Computed mutations in a two-helix binding surface on YszB

The surface covered here is a helix and a neighbouring strand of the UPF0735 ACT domain-containing protein YszB, with the loops around them. On the target, the helix offers L82, S83, L86, Q87, V89 and A90, the strand offers N95 to Q101, and D77, G80, G93, I103 and P104 lie in loops. Everything below, structures and outcomes alike, is computed by a model that scores the interface; nothing has been measured, and whether any of these designs really binds is unknown.

The target sequence is: MKEETFYLVREDVLPDAMRKTLEVKKLLDRKKADSVADAVQKVDLSRSAFYKYRDAVFPFYTMVKEQIITLFFHLEDRSGALSQLLQAVADSGSNVLSIHQTIPLQGRANVTLSISTSAMEEDIHTLMNKLRKFDFVEKVEILGSGA

The binder is an 83-residue miniprotein, and its starting sequence is: SEEQRRVEYLLKNALELLREGDKAEKPRAKRFFYVTAIRLLFQAGGGRYDDIPLEEFDNKELGEALRKIYKELMEEYERAVAQ

Predicted starting complex, target first:
């Protein structure tokens, strides 16, 4: 077995068993179920499926249910890249709630940006298209939504 | 060290965003850059500044907080490097 690799995936494309596994975890974390047996029954998931996926799928973003969007960027670490990217986000009318930036490896860095879109004047897809056009942006994705 | 490189990188980027905030003419853009710079400094500070209620600050207060926190973290970083 090689080193474990994790990926970020939108909930709406997850297979039902994986999605239900995340629901079971939520029920247990919020004490809305008394046991694993109780929780899996509530979502119609087998216990074996739950244990199969329990340590393989995790919620990445589960913030307050507002208009909060988390963006992931894989970008070249070059002077002015972050400020140009952030200028485009600011121009969309969104507000920054949090930012996390990794140490660059081989001239590339990952940035996770959580924004509030409640005051946003342009469509999120328009913003995403603008961000994808920067030559220093190798990848941009929406990881999650509080809506 | 790896920790020193992380802090240095975050300080560099926060200073860049501070400068962009200073140049910004529109109050909303100025706020965006200042808040984002402070959020990078929060990451560099390892949670020590997490209780600061940035939502209650205007742009003058944000600029002052940004400079104060940057100075504190830069001085700490310089002491760590100089030993």

Two binder helices make the contact. In helix 1, R6 lies against target I103, Y9 reaches D77, Q101 and P104, N13 meets L82 and Q101, E16 hydrogen-bonds to S83 and the backbone of G80, and L17 and E20 sit near S83. In helix 2, R28 hydrogen-bonds around G93 to N95, F32 and F33 cover the target helix, T36 and L40 touch I99, R39 hydrogen-bonds to the backbone of L97, and Q43 meets H100 and Q101. Each round mutates the working design, which changes only when a variant is predicted to bind better.

Round 1. It is binding to the target that is assessed for the R6F variant, and the variant is predicted to bind less strongly than the working design. R6 rests on target I103 near the start of helix 1. The mutation swaps a long, charged chain for an aromatic ring, whose placement the model cannot settle. The ring may simply be too bulky for this spot. R6 stays.

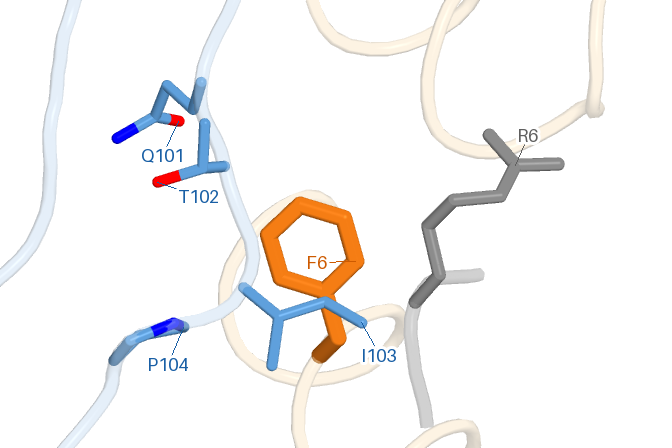
Close-up of R6F, with the old side chain in gray, the new one in orange and target residues Q101, T102, I103 and P104 in blue. Dashes in these pictures mark polar contacts in a single prediction; the text goes by what most predictions agree on, which may be fewer bonds.

Round 2. Provided Y9A/E16Y/L17I is present, the binder's hold on the target is predicted to loosen. Y9 gives up an aromatic ring that both packs and hydrogen-bonds at D77 and Q101; E16 gives up the acid that bonds to S83 and the G80 backbone; L17 changes only in shape, beside S83 and L86. None of the new side chains is placed reliably. Alanine is too small to replace what tyrosine does, a likely part of the loss, but the three mutations cannot be separated. The working design is unchanged.

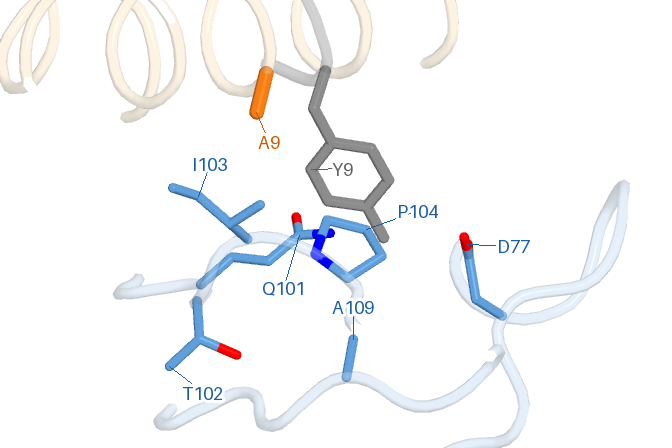
Close-up of Y9A, showing target residues D77, Q101, T102, I103, P104 and A109.

Round 3. Y9L/L10R/R28I may render the binder, relative to the working design, less potent at binding the target, by the model's prediction. Leucine at 9 keeps some bulk but has no polar group for D77 or Q101. L10 only grazes Q101, so arginine there has little to replace. Isoleucine at 28 cannot make the hydrogen bonds that R28 makes to N95 and to the backbone of G93 and S94. Lost polar contacts could explain the result, though the variant's own contacts are uncertain and no mutation is isolated. All three are dropped.

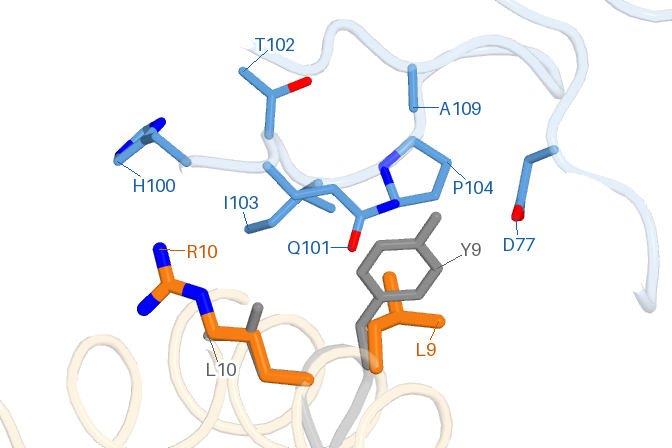
Close-up of Y9L and L10R, the variant laid onto the earlier design's pose, with target residues D77, H100, Q101, T102, I103, P104 and A109.

Round 4. The R6E variant's predicted binding to the target outperforms that of the working design. This is position 6 again, now with a shorter side chain of opposite charge. The listed contact is the same before and after: the residue lies against target I103. Shedding arginine's length and positive charge beside a greasy isoleucine may be what helps. E6 is carried forward.

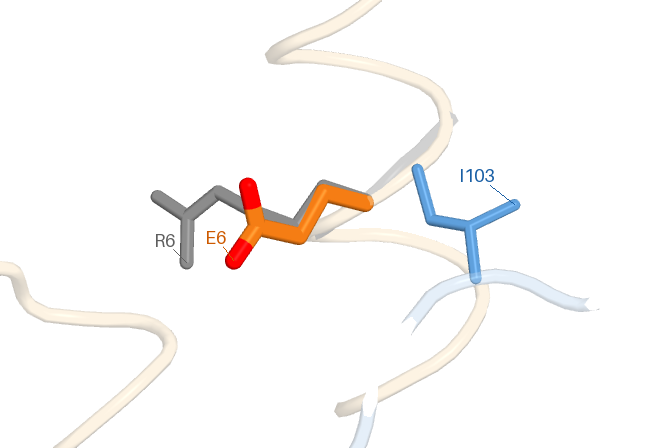
Close-up of R6E beside target residue I103.

Round 5. It is binding to the target that is assessed for the Y9L/E16K variant, and the variant is predicted to bind far less strongly than the working design. Y9 now touches T102 and I103 as well as D77, Q101 and P104, so leucine has more to replace. E16 hydrogen-bonds to the backbone of G80, and lysine reverses its charge. The model gives no dependable position for either new residue. Loss of tyrosine's polar group is a plausible contributor, but the pair is tested only together. Both original residues remain.

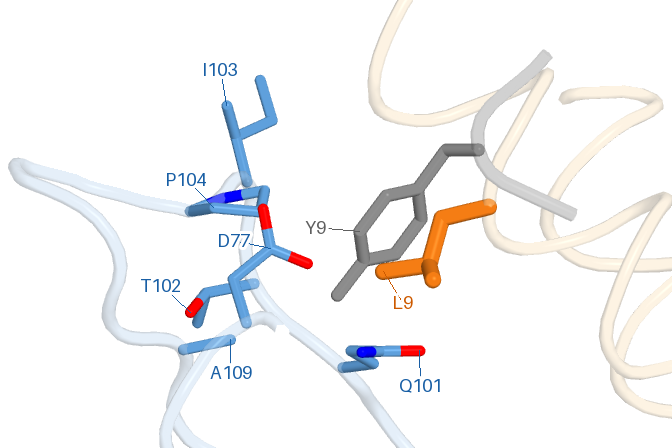
Close-up of Y9L, showing target residues D77, Q101, T102, I103, P104 and A109.

Round 6. Provided E6R/F32W/Q43L is present, the binder's hold on the target is predicted to loosen greatly. The first mutation restores the arginine beside I103. The second enlarges the ring that F32 lays on L86, V89, A90 and V96. The third removes the amide with which Q43 hydrogen-bonds to the backbone of Q101, next to H100. The new contacts cannot be read with confidence. Leucine's inability to make that hydrogen bond is one likely cost among three entangled changes. The working design keeps E6, F32 and Q43.

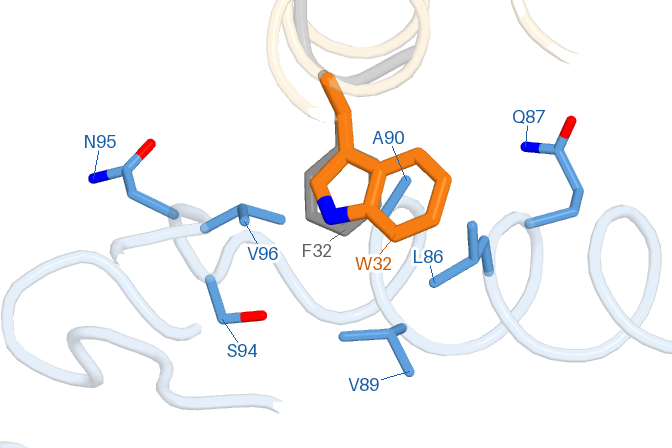
Close-up of F32W, the variant laid onto the earlier design's pose, with target residues L86, Q87, V89, A90, S94, N95 and V96.

Round 7. R39H may render the binder, relative to the working design, less potent at binding the target, according to the prediction. R39, in helix 2, hydrogen-bonds to the backbone of L97 on the target strand. Histidine can also hydrogen-bond but is shorter, and may reach the strand less easily in this setting; its modelled position is too uncertain to check. R39 stays.

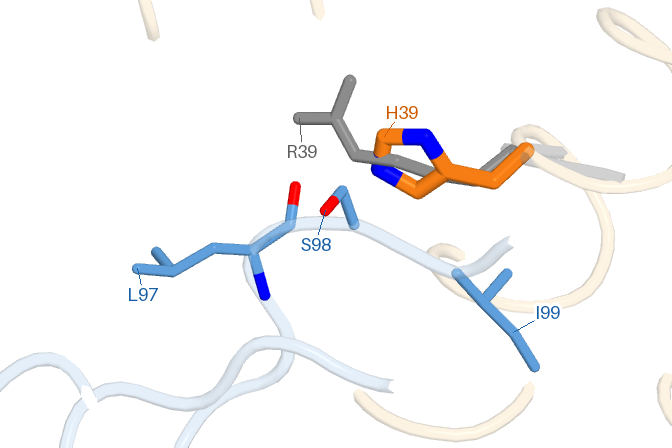
Close-up of R39H, showing target residues L97, S98 and I99.

Round 8. The F33V/R39G variant's predicted binding to the target underperforms that of the working design. F33 lies on target Q87, and valine offers much less surface. Glycine has no side chain at all, so R39's hydrogen bond to the L97 backbone cannot be kept. Both losses point the same way, but the variant's interface is poorly defined and the shares are unknown. Neither mutation is kept.

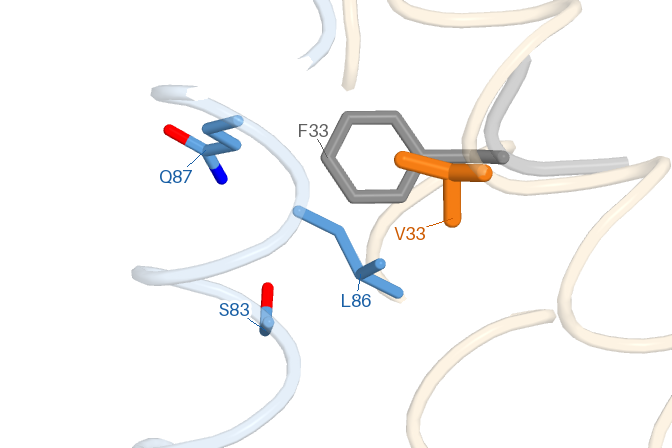
Close-up of F33V, showing target residues S83, L86 and Q87.

Round 9. It is binding to the target that is assessed for the Q4E/F32N/R39H variant, and the variant is predicted to bind far more strongly than the working design. F32 leaves L86, V89 and A90; N32 instead packs on N95 and V96 and hydrogen-bonds to the backbone of S94 and V96. H39 keeps the hydrogen bond to the L97 backbone and adds packing on S98. Residue 4 has no steady contact either way. Nearby, R28 gains A90 and V35 gains V96, while F33 loses Q87. An amide can bond to strand backbone where phenylalanine's side chain cannot, which may explain much of the gain. R39H fell short alone, so it is unlikely to be the whole cause, but the credit remains shared. All three mutations enter the working design.

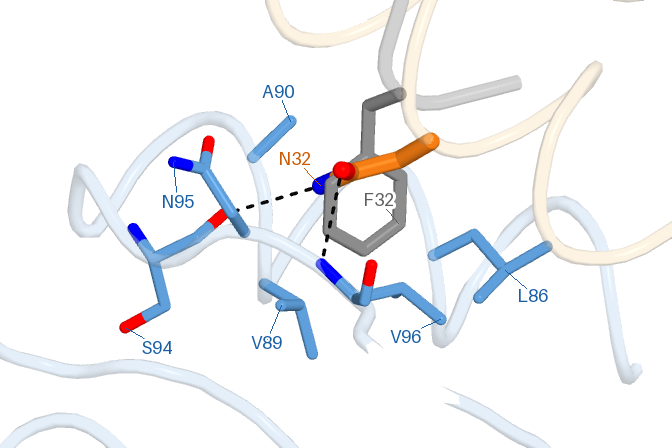
Close-up of F32N, showing target residues L86, V89, A90, S94, N95 and V96.

Round 10. Provided T36W/Q43L is present, the binder's hold on the target is predicted to loosen greatly. T36 is a small residue set against L86 and I99, and tryptophan is far larger. Q43L again removes the hydrogen bond to the Q101 backbone. Crowding at 36 is a reasonable suspicion, but the new side chains are not placed clearly and the two effects are merged. T36 and Q43 stay.

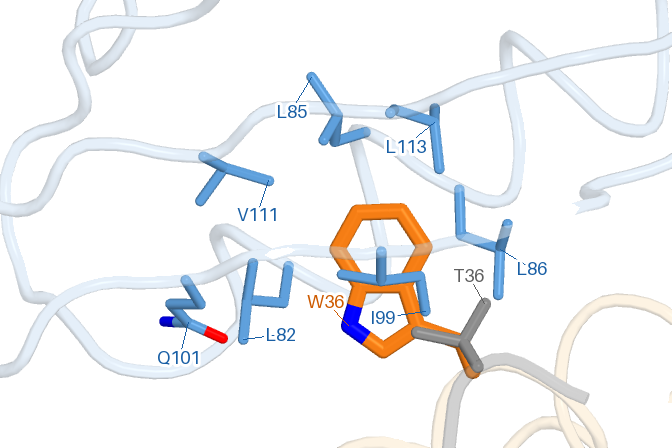
Close-up of T36W, showing target residues L82, L85, L86, I99, Q101, V111 and L113.

Round 11. E20K/R28N/H39N may render the binder, relative to the working design, far less potent at binding the target, the model predicts. Here the new contacts are legible. K20 still packs on S83. N28 hydrogen-bonds to the backbone of A90 but loses R28's contacts with G93 and N95. N39 packs on S98 and I99 yet no longer bonds to the L97 backbone. Asparagine is shorter than arginine, which probably costs reach at 28. The individual contributions are not resolved, and the working design stands.

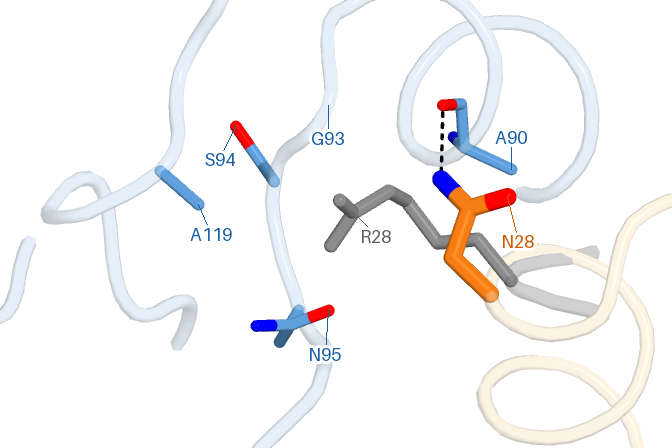
Close-up of R28N, showing target residues A90, G93, S94, N95 and A119.

Round 12. The E6V/N13K/E20L variant's predicted binding to the target roughly parallels that of the working design. V6 still lies on I103. K13 exchanges N13's hydrogen bond to Q101 for a salt bridge with D77, a natural match of opposite charges. L20 only brushes S83, and L17 loses its contact with L86. The gain at D77 may offset the losses, though the contacts cannot prove it. With no improvement, nothing is carried forward.

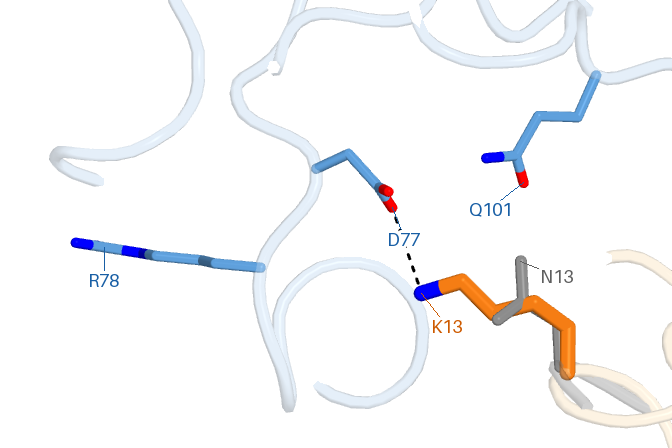
Close-up of N13K, showing target residues D77, R78 and Q101.

Round 13. It is binding to the target that is assessed for the L17F/N32F/F33N variant, and the variant is predicted to bind far less strongly than the working design. L17 packs on L82, S83 and L86, and phenylalanine is bulkier. N32F gives up the side-chain hydrogen bonds to the backbone of S94 and V96. F33N puts a polar amide where a ring packs on S83 and L86. The variant's pose is unreliable; poor matching of polarity at 32 and 33 may contribute, without any one mutation being singled out. The working design is kept.

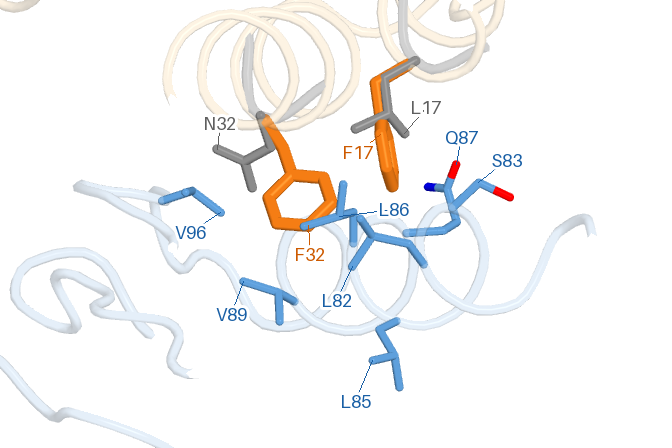
Close-up of N32F and L17F, the variant laid onto the earlier design's pose, with target residues L82, S83, L85, L86, Q87, V89 and V96.

Round 14. Provided E20F is present, the binder's hold on the target is predicted to loosen. Both side chains pack on S83, so the contact list does not show why. A large, greasy ring beside a small, polar serine may be a poor match. E20 remains.

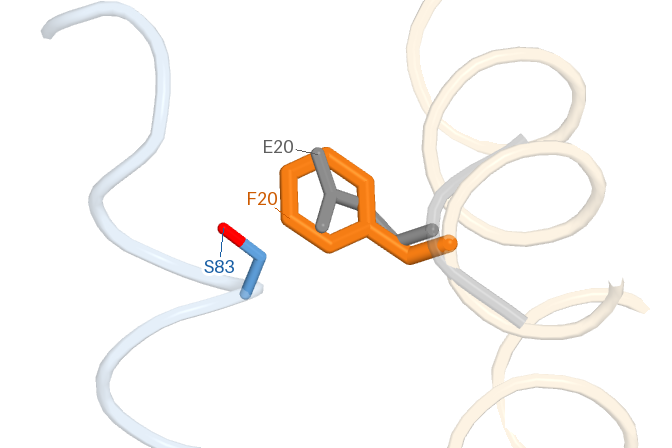
Close-up of E20F beside target residue S83.

Round 15. F33N may render the binder, relative to the working design, far less potent at binding the target, by prediction. Tested alone, this mutation removes the ring that packs on S83 and L86, and the replacement cannot be placed with assurance. Asparagine is smaller and polar, so it probably covers L86 poorly. F33 stays.

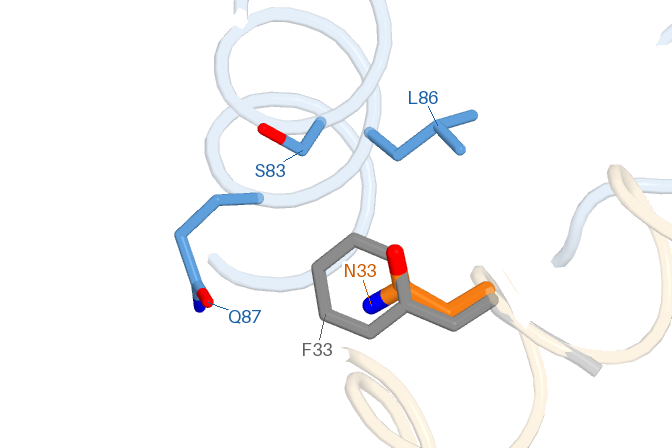
Close-up of F33N, the variant laid onto the earlier design's pose, with target residues S83, L86 and Q87.

Round 16. The E6I variant's predicted binding to the target parallels that of the working design, with little to separate them. Acid or hydrocarbon, the residue packs on I103. That suggests a negative charge is not essential here, and that a moderate-sized side chain is enough. E6 is retained.

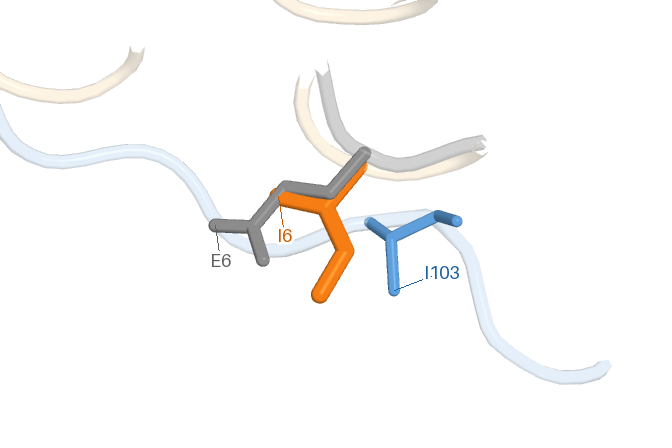
Close-up of E6I beside target residue I103.

Round 17. It is binding to the target that is assessed for the Y9Q/N13A/H39L variant, and the variant is predicted to bind less strongly than the working design. Q9 merely skims I103 and P104, losing Y9's contacts with D77 and Q101. A13 has no steady contact, where N13 hydrogen-bonds to Q101. L39 packs on S98 and I99 but cannot bond to the L97 backbone, and E20 drops away from S83. The shared theme is lost polar contact, though the shares are unknown. No mutation is adopted.

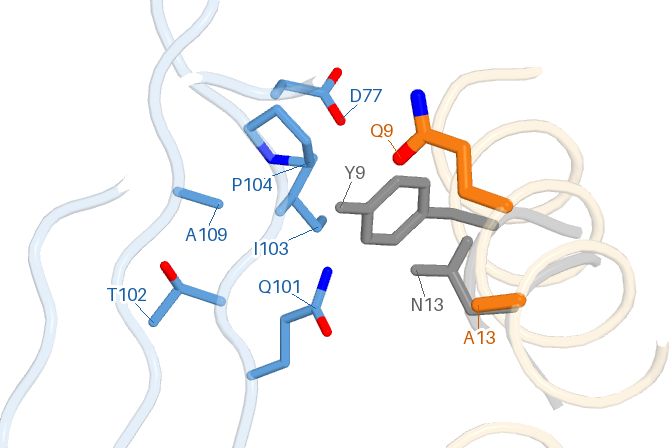
Close-up of Y9Q and N13A, showing target residues D77, Q101, T102, I103, P104 and A109.

Round 18. Provided L11M/T36G is present, the binder's hold on the target is predicted to tighten. Residue 11 has no steady contact before or after. G36 scarcely meets L86 and I99, which T36 packs on. Elsewhere N13 gains L82, F33 gains Q87 and Q43 gains a hydrogen bond to H100. Removing the side chain at 36 may let the helices settle closer, but the two mutations are not separated. Both join the working design.

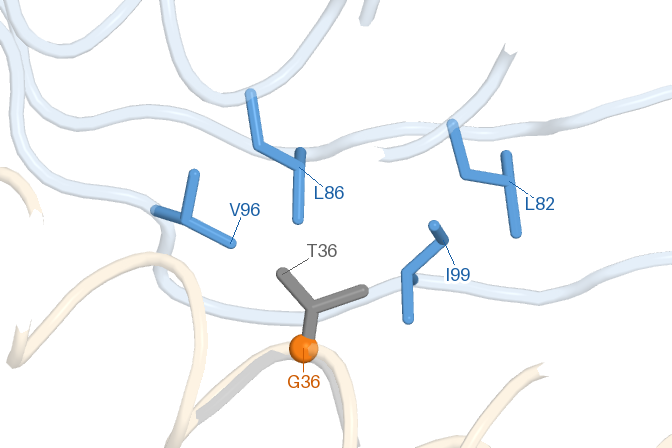
Close-up of T36G, showing target residues L82, L86, V96 and I99.

Round 19. L17T/R28M may render the binder, relative to the working design, far less potent at binding the target, the model predicts. T17 has only marginal contact with L82 and L86 and loses S83. M28 still packs on A90 and G93 but makes none of R28's hydrogen bonds to N95 and the G93 backbone. N13 also loses L82, and E20 loses S83. Methionine's lack of charge and hydrogen-bonding groups likely matters, alongside threonine's smaller greasy surface. The working design is unchanged.

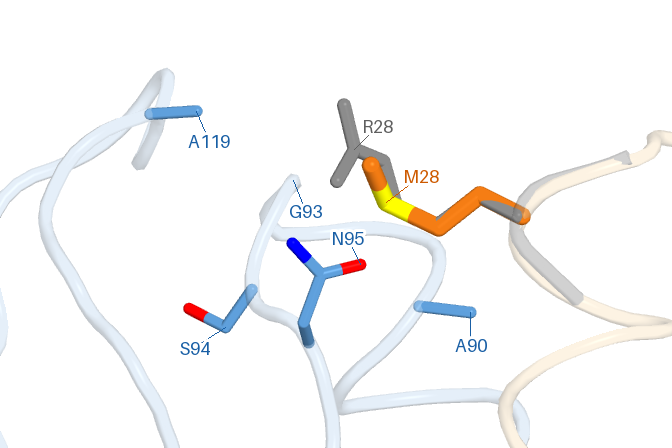
Close-up of R28M, showing target residues A90, G93, S94, N95 and A119.

The best design overall is the one from round 18. It carries Q4E, R6E, L11M, F32N, T36G and R39H, and is predicted to bind far more strongly than the starting design: SEEEREVEYLMKNALELLREGDKAEKPRAKRNFYVGAIHLLFQAGGGRYDDIPLEEFDNKELGEALRKIYKELMEEYERAVAQ

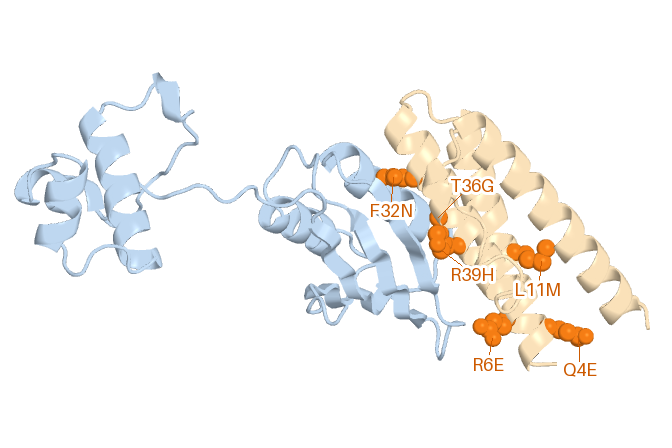
The whole final complex, with the target in pale blue, the binder in pale orange and the side chains that differ from the start as orange spheres.

What this target wants, as far as the predictions favor anything, is a greasy contact on its helix joined to polar contacts along its strand. The clearest single requirement is an aromatic ring at binder position 33, against S83, L86 and Q87; asparagine there is heavily penalised on its own. L17 supports the same patch, and its replacements all appear in weaker variants, though always in company. Position 32 appears to suit asparagine, which can bond to the backbone of S94 and V96. Position 39 favors a side chain that bonds to the L97 backbone; histidine serves in the final setting, but not when introduced alone earlier.

At the edges, Y9 combines a ring with a polar group for D77 and Q101, and leucine, alanine and glutamine all accompany losses. R28 seems to need its length and hydrogen-bonding ability near G93 and N95, and Q43 its amide near H100 and Q101, though neither is tested alone. E16 likewise has no successful substitute. N13 is more open, since lysine can pair with D77. Beside I103, position 6 accepts glutamate or isoleucine, while phenylalanine and arginine are less favored. The predictions advise against a large ring at position 20, and probably against bulk at 36, where glycine belongs to the best design.